# Reading a nanobody interface on CtrA

A tyrosine stands out from one helix of CtrA, a cell cycle response regulator of Alphaproteobacteria, offering a binder both a ring to lean on and a hydroxyl to pair with. Around it lie leucines, acidic side chains and loops with accessible backbone. All structures and binding outcomes described here were computed, and none came from an assay.

Target sequence: MDVDGKPVHLTGKEYQMLELLSLRKGTTLTKEMFLNHLYGGMDEPELKIIDVFICKLRKKLSEVTGGENYIETVWGRGYVLRDPAPAEQTDGPRLALRA

Starting nanobody: EVQLVESGGGLVQPGGSLRLSCAASGVTGDIVNMGWFRQAPGKGREFVATHLKLLLIRRTNYADSVKGRFTISRDNAGNSVYLQMNSLRAEDTAVYYCLFVLRSPEDRYTFYKYWGQGTQVTVSS

Backbone model:
């Protein structure tokens, strides 16, 4: 039963990442580009934190969009915002070649 | 207090058309997503169509099963969303629910999801 509106809350960092992805729709953004946008070269954390932020942002964006995935991983490069693609086919040994 | 009211459901023969409406009242923030979902008996709720307006993202999207037959639209003068359903088939029989996602007027980082009560669409000869 959906009694009240259920909140979806983005942190300031998550919102800033969504803004950058939106501005650069269709363009792959590297983790370095995200860090520069979020921290401006000051007190930058490790690049790995971008992967964590993307994971959280994907879940929240899915709730706001009604279940669609707009953020794609471009393996070895970074992340891109694109319109959702048809159903996935990826499984099995090809994934073993990636980190 | 946000309330969503669906209308326009009913019984129609295969190949027929229906137009669903969903009106929102009590809206005090920006509407960033409007959509339609459906649930057939014994099945989970299934995506049908969305109209997303979030930041610079503008997207109208449809489930593959309804592309070319269904059209989502929005009333710019009010807080209503519509689903024009043409060439209806038996497999379109379901309860149709509208979804609104609103951006909080007091906290730009918070969004609220609201669901309608549903309207029955039955496609049968």
């Amino acid at each position: 039963m959906d009694v009240d509106g259920k909140p979806v809350h983005l942190t300031g960092k998550e919102y800033q990442m969504l803004e950058l992805l939106s501005l650069r729709k269709g363009t792959t953004l590297t983790k370095e580009m995200f860090l520069n946008h979020l921290y401006g070269g000051m007190d930058e954390p490790e690049l790995k934190i971008i992967d964590v932020f993307i994971c959280k942002l994907r879940k929240k964006l899915s709730e706001v969009t009604g279940g669609e995935n707009y953020i794609e991983t471009v393996w070895g490069r970074g992340y891109v915002l694109r319109d959702p693609a048809p159903a996935e086919q990826t499984d099995g040994p090809r994934l073993a070649l990636r980190a | 207090e946000v309330q969503l009211v669906e209308s326009g459901g009913g019984l129609v023969q295969p190949g027929g058309s229906l137009r669903l409406s969903c009106a929102a009242s009590g809206v005090t923030g920006d509407i960033v997503n409007m959509g339609w979902f459906r649930q057939a008996p014994g099945k989970g709720r299934e995506f049908v169509a969305t109209h997303l307006k979030l930041l610079l993202i503008r997207r109208t999207n449809y489930a593959d099963s309804v592309k070319g037959r269904f059209t989502i639209s929005r009333d710019n003068a009010g807080n209503s969303v519509y689903l024009q359903m043409n060439s209806l088939r038996a497999e379109d029989t379901a309860v149709y629910y509208c979804l609104f996602v609103l951006r909080s007027p007091e906290d730009r980082y918070t969004f609220y999801k609201y669901w309608g009560q549903g309207t029955q669409v039955t496609v049968s000869s």

Numbering runs sequentially along each chain, not by an antibody scheme. Each round made replacements in the parent, the best binder up to that point.

## Round 1: Y109F

Y109F was probably indistinguishable from the parent in binding and was not kept. In CDR3, both rings rested against target G12 and Y15, and the backbone hydrogen bond to target L10 survived. The hydroxyl apparently added little.

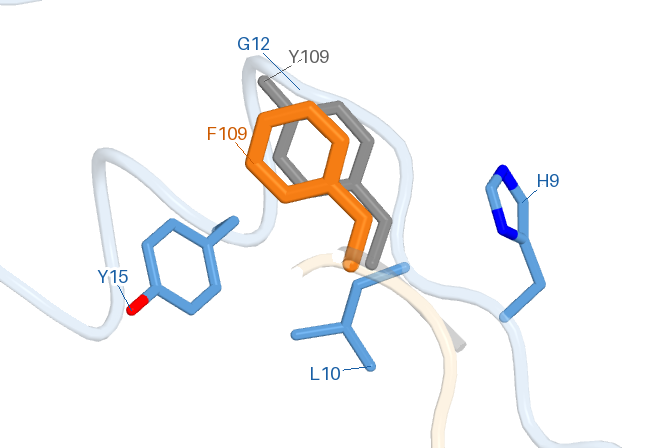
Y109F beside target L10, G12 and Y15, with the old side chain gray, the new one orange and target residues blue. In every panel, a dashed line is a polar contact in that particular model; the text follows the consensus of the predictions, so the two can differ.

## Round 2: L56I/V101T/F111L

For the L56I/V101T/F111L variant, predicted binding deteriorated sharply, and the parent stayed. L56 in CDR2 had touched target S22 and L23, while in CDR3, V101 had met target V64 and F111 had covered L10 and V64. No reliable pose emerged, and no single replacement could be blamed.

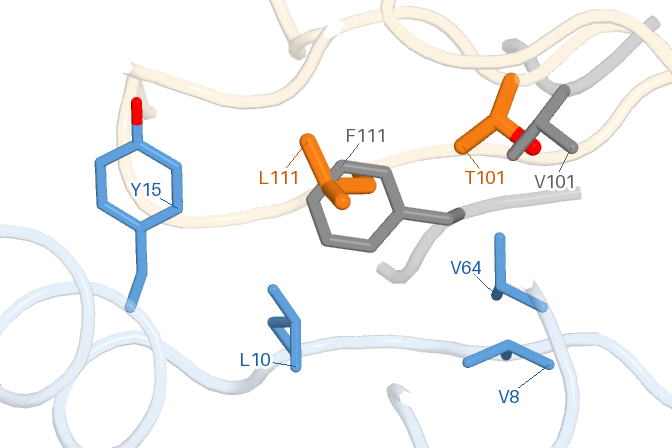
F111L and V101T with target V8, L10, Y15 and V64.

## Round 3: K113E

Introduced into the parent, K113E produced a predicted loss in binding and was dropped. This CDR3 lysine had lain against target E63, with a backbone hydrogen bond to target K6. The variant's placement was uncertain, but a glutamate beside E63 would plausibly be repelled.

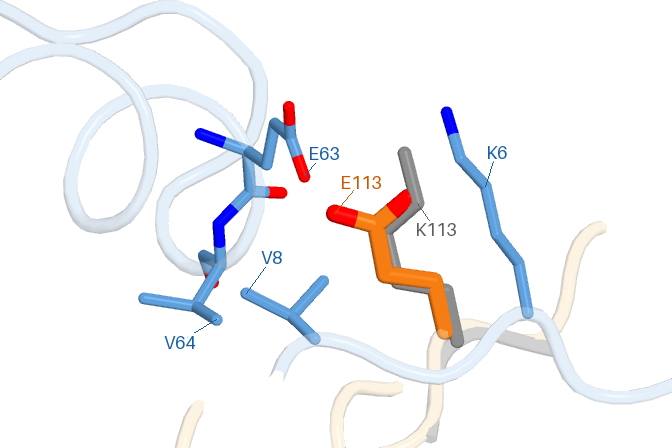
K113E with target K6, V8, E63 and V64.

## Round 4: R108W/Y109V/K113Y

The computed verdict on R108W/Y109V/K113Y was reduced binding, so it was discarded. These CDR3 replacements enlarged a residue that grazed target Y15, removed the ring beside G12 and Y15, and put an aromatic near E63. Without a dependable pose, the cause remained open.

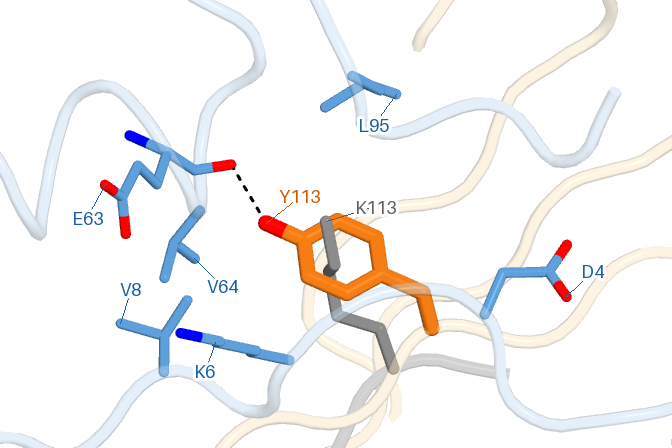
K113Y with target K6, V8, E63 and V64.

## Round 5: L52R

L52R was probably far looser than the parent and was rejected. The CDR2 leucine had nestled against target T65 and Y70. The arginine variant could not be placed with confidence, but a long, charged side chain presumably suited that contact poorly.

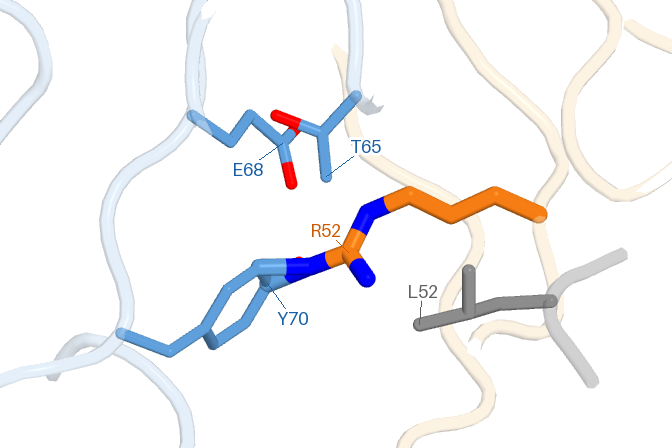
L52R with target T65, E68 and Y70.

## Round 6: V101T

For the V101T variant, binding probably improved, and it became the parent. Threonine, similar in shape to valine, kept the contact with target V64 and added a hydrogen bond to its backbone. The pose shifted: binder L54 reached target L18, L56 bonded to K25 and I57 met S22, while binder K113 lost its bond to K6. In hindsight, the loss in round 2 more likely involved L56I or F111L.

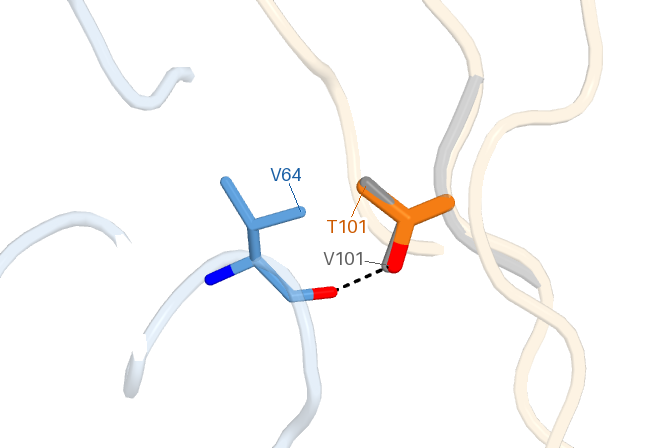
V101T at target V64, with the old binder laid onto the new pose.

## Round 7: R108K

Introduced into the parent, R108K produced no net change in predicted binding and was not adopted. Lysine lay against target Y15, which arginine had only brushed, but the closer contact brought no evident benefit.

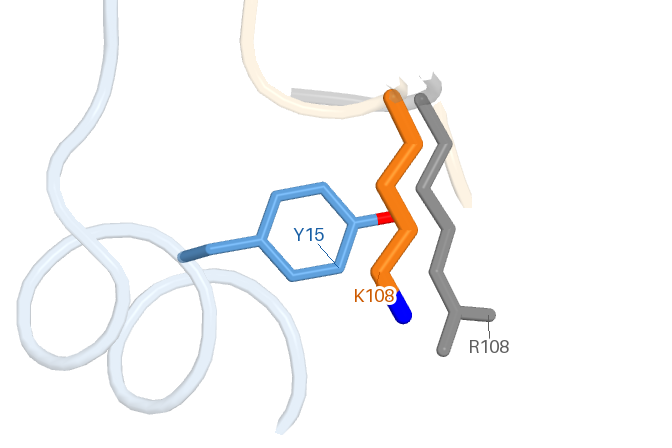
R108K beside target Y15.

## Round 8: R103Q

The computed verdict on R103Q was improved binding, and it was carried forward. In CDR3, glutamine kept the hydrogen bond to target Y15 but gave up arginine's packing there, and binder R108 settled against the ring. The shorter, neutral side chain may have eased crowding between two arginines.

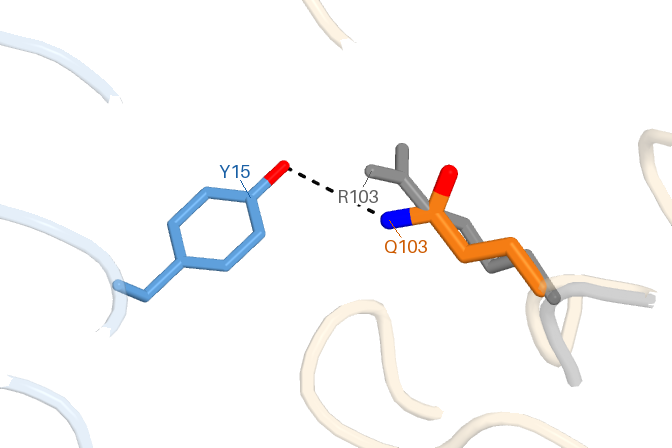
R103Q beside target Y15.

## Round 9: N33L/R108K/K113P

N33L/R108K/K113P was probably tighter than the parent and succeeded it. In CDR1, L33 still touched target T65 but lacked asparagine's hydrogen bond to its backbone. K108 stayed on target Y15. P113 left target E63 for V8 and made a backbone hydrogen bond with G5, necessarily through its carbonyl.

Elsewhere, binder T50 gained a hydrogen bond to target E68, while Q103 lost its bond to Y15. R108K alone had been neutral in an earlier parent, but the credit here could not be divided.

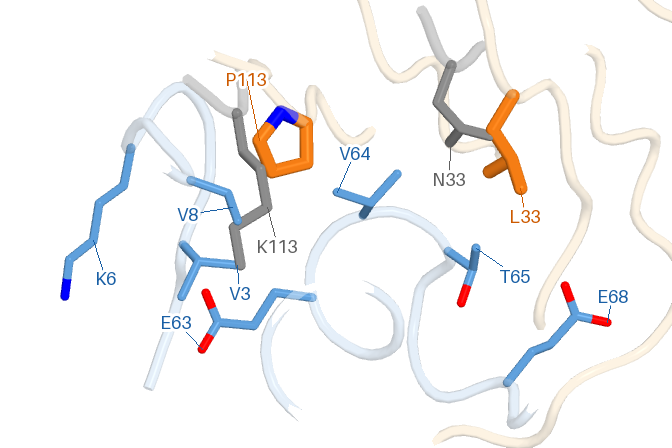
K113P and N33L with target K6, V8, E63 and T65.

## Round 10: L54F/K108W/Y109A

For the L54F/K108W/Y109A variant, predicted binding fell steeply, and it was dropped. F54 in CDR2 extended its contact from target L18 to L61, but W108 hardly reached target Y15, and A109 left G12 and Y15 while keeping the backbone bond to L10. The pose moved, costing binder contacts with target G66 and E68. Uncovering Y15 may have contributed.

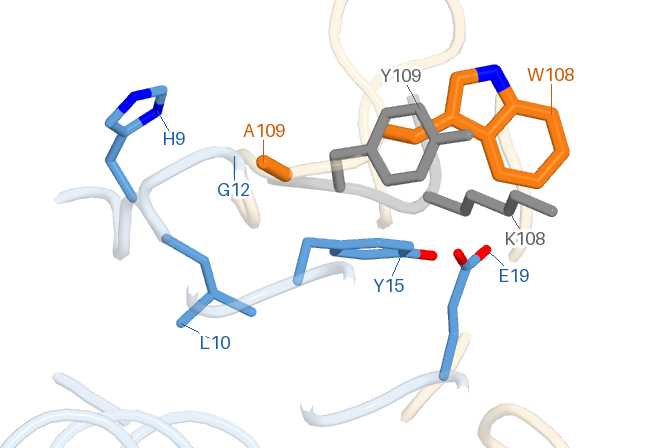
Y109A and K108W with target L10, G12, Y15 and E19.

## Round 11: R58N/T101I/Y112W

Introduced into the parent, R58N/T101I/Y112W produced a large predicted loss in binding and was discarded. N58 in CDR2 grazed target D83, where arginine had made no lasting contact, and W112 in CDR3 lay on target P7 as tyrosine had. I101 touched target V64 but had no hydroxyl for its backbone. That missing bond was a plausible cause, though the pose also shifted and binder T50 lost its bond to E68.

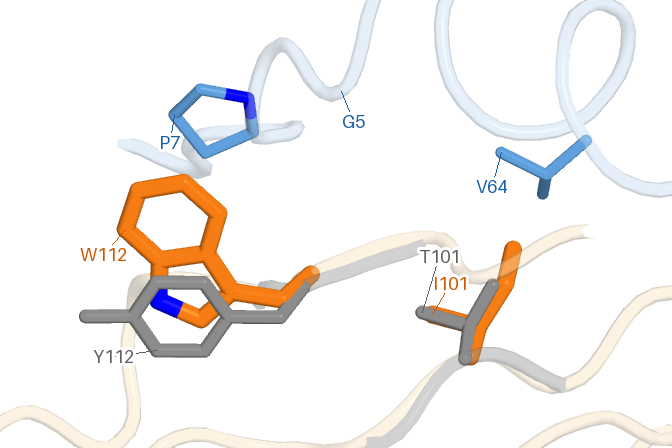
T101I and Y112W with target G5, P7 and V64, with the old binder laid onto the new pose.

## Round 12: Y114N

The computed verdict on Y114N was unchanged binding, so the parent stayed. The tyrosine at the end of CDR3 had touched target G5, whereas asparagine found no consistent partner. That contact seemed dispensable.

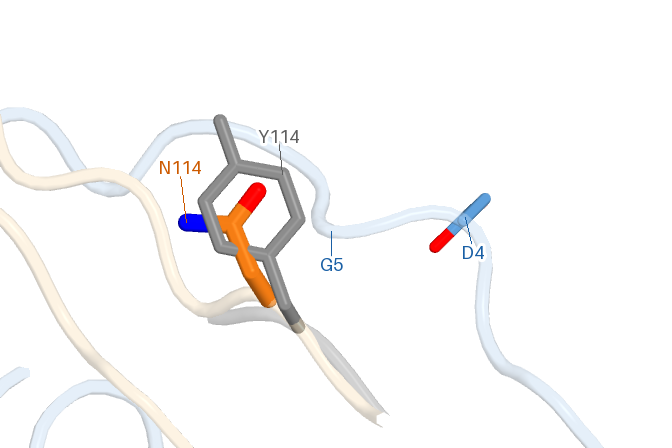
Y114N near target D4 and G5.

## Round 13: L33P/T101N/Y114P

L33P/T101N/Y114P was probably much looser than the parent and was rejected. The original residues had met target T65, V64 and G5, respectively. No trustworthy pose remained. Two prolines might have distorted the binder's backbone, or asparagine might have fitted poorly against V64.

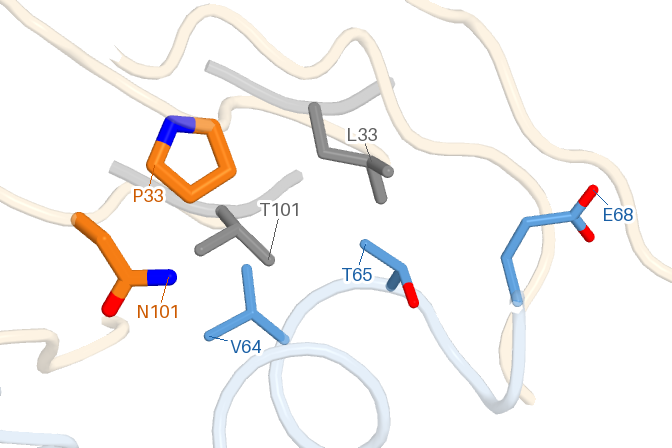
L33P and T101N with target V64, T65 and E68.

## Round 14: F111W

For the F111W variant, predicted binding deteriorated greatly, and phenylalanine stayed. Tryptophan kept the backbone bond to target V8 and the contacts with L10 and V64, and also reached L18 and L61. However, binder T50 lost its hold on target E68. The larger ring may have disturbed the fit across the interface: more contacts need not mean a better design.

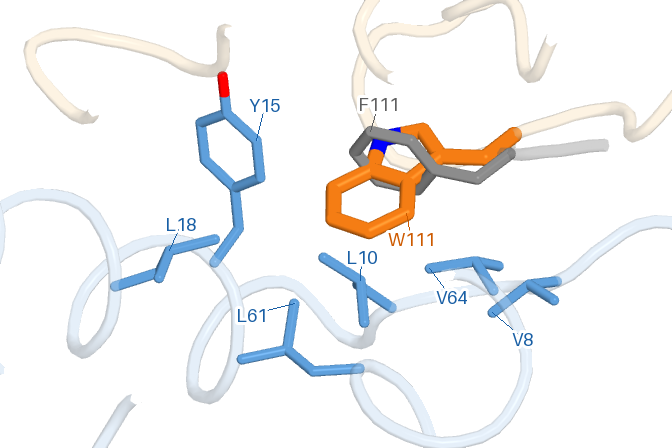
F111W among target V8, L10, L18, L61 and V64.

## Round 15: L33N/T101V

Introduced into the parent, L33N/T101V produced a predicted loss in binding and was not kept. Both positions reverted to their starting residues. N33 exchanged leucine's contact with target T65 for a hydrogen bond to the V64 backbone, while V101 lost its own bond there and binder T50 parted from E68. This agreed with round 6, without isolating either position.

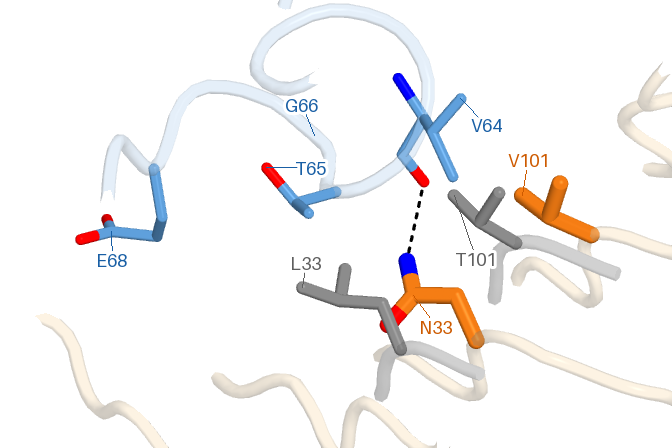
L33N and T101V with target V64, T65, G66 and E68.

## Round 16: H51L/R59Y

The computed verdict on H51L/R59Y was improved binding, and this CDR2 pair entered the parent. Neither residue at 51 made steady contact with the target. R59 had touched target Y70 and R82 and bonded to the R82 backbone. Y59 spread across K25, Y70, R82, D83 and P84, with hydrogen bonds to the backbone of L81 and D83. Binder T50 also gained a bond to target Y70. The contacts pointed to tyrosine's broad ring and hydroxyl, but an indirect effect of L51 could not be excluded.

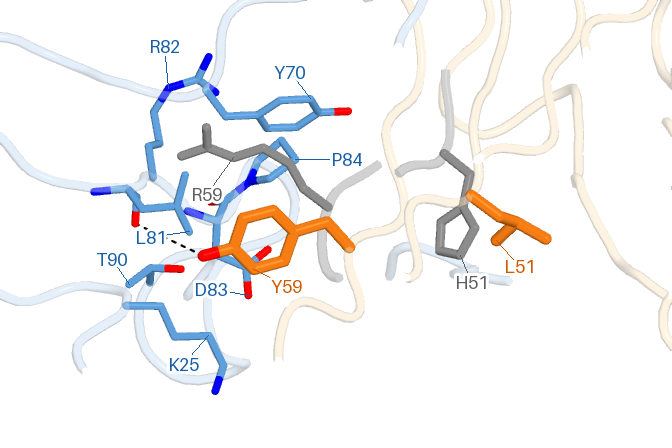
R59Y and H51L with target K25, Y70, L81, R82, D83 and P84.

## Round 17: Y109A

Y109A was probably looser than the parent and was dropped. Alanine kept the backbone bond to target L10 and touched L10 and Y15, but lost G12. Binder K108 gained a salt bridge to target E19, while Y59 lost both its hydrogen bonds. Since phenylalanine had been tolerated, the ring appeared to be what mattered.

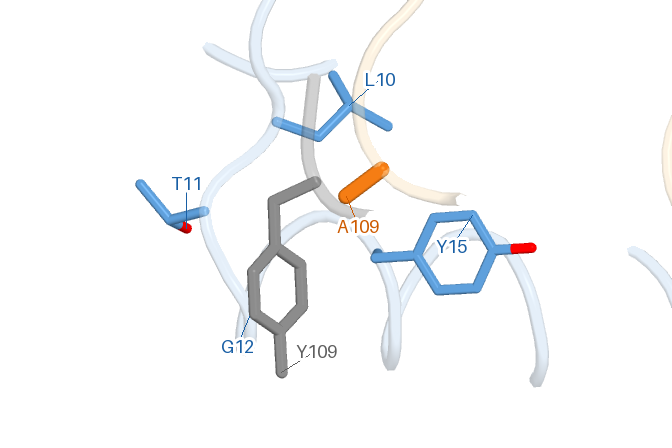
Y109A with target L10, T11, G12 and Y15.

## Round 18: L52Q

For the L52Q variant, predicted binding worsened substantially, and leucine stayed. Glutamine still touched target Y70 and added a hydrogen bond to it, but the pose shifted and binder L55 and L56 lost their hold on target S22. Together with L52R, this suggested a need for a nonpolar side chain.

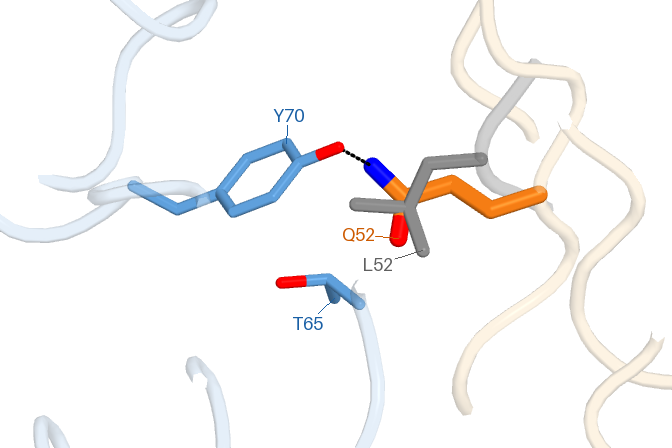
L52Q with target T65 and Y70.

## What the target wants

The best design came from round 16 and carried N33L/H51L/R59Y/V101T/R103Q/R108K/K113P. It was predicted to bind far better than the start, with a confidently modelled interface.

Final sequence: EVQLVESGGGLVQPGGSLRLSCAASGVTGDIVLMGWFRQAPGKGREFVATLLKLLLIRYTNYADSVKGRFTISRDNAGNSVYLQMNSLRAEDTAVYYCLFTLQSPEDKYTFYPYWGQGTQVTVSS

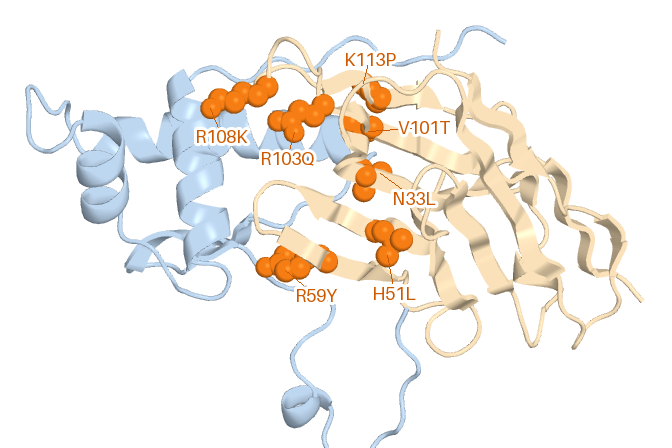
The final complex, with the target pale blue, the binder pale orange and side chains that differ from the start as orange spheres.

In CDR3, the predictions favored backbone pairing with target G5, V8 and L10, supported by an aromatic ring at binder 109 against G12 and Y15, and phenylalanine at 111 against L10 and V64. They preferred threonine at 101, which both touched V64 and bonded to its backbone, and glutamine over arginine at 103. Positions 108 and 114 tolerated some change.

In CDR2, they favored leucine at 52 against target Y70 and, with L51 alongside, tyrosine at 59 against the stretch from L81 to P84. Binder residues 54 to 57 supplied nonpolar side chains to target L18, S22, L23 and L81, and T50 bonded to E68 and Y70. L33 and P113 were supported only as part of a combination.

The predictions argued against arginine or glutamine at binder 52, alanine at 109, tryptophan at 111 and glutamate at 113. A new local contact was a poor trade when the rest of the interface loosened.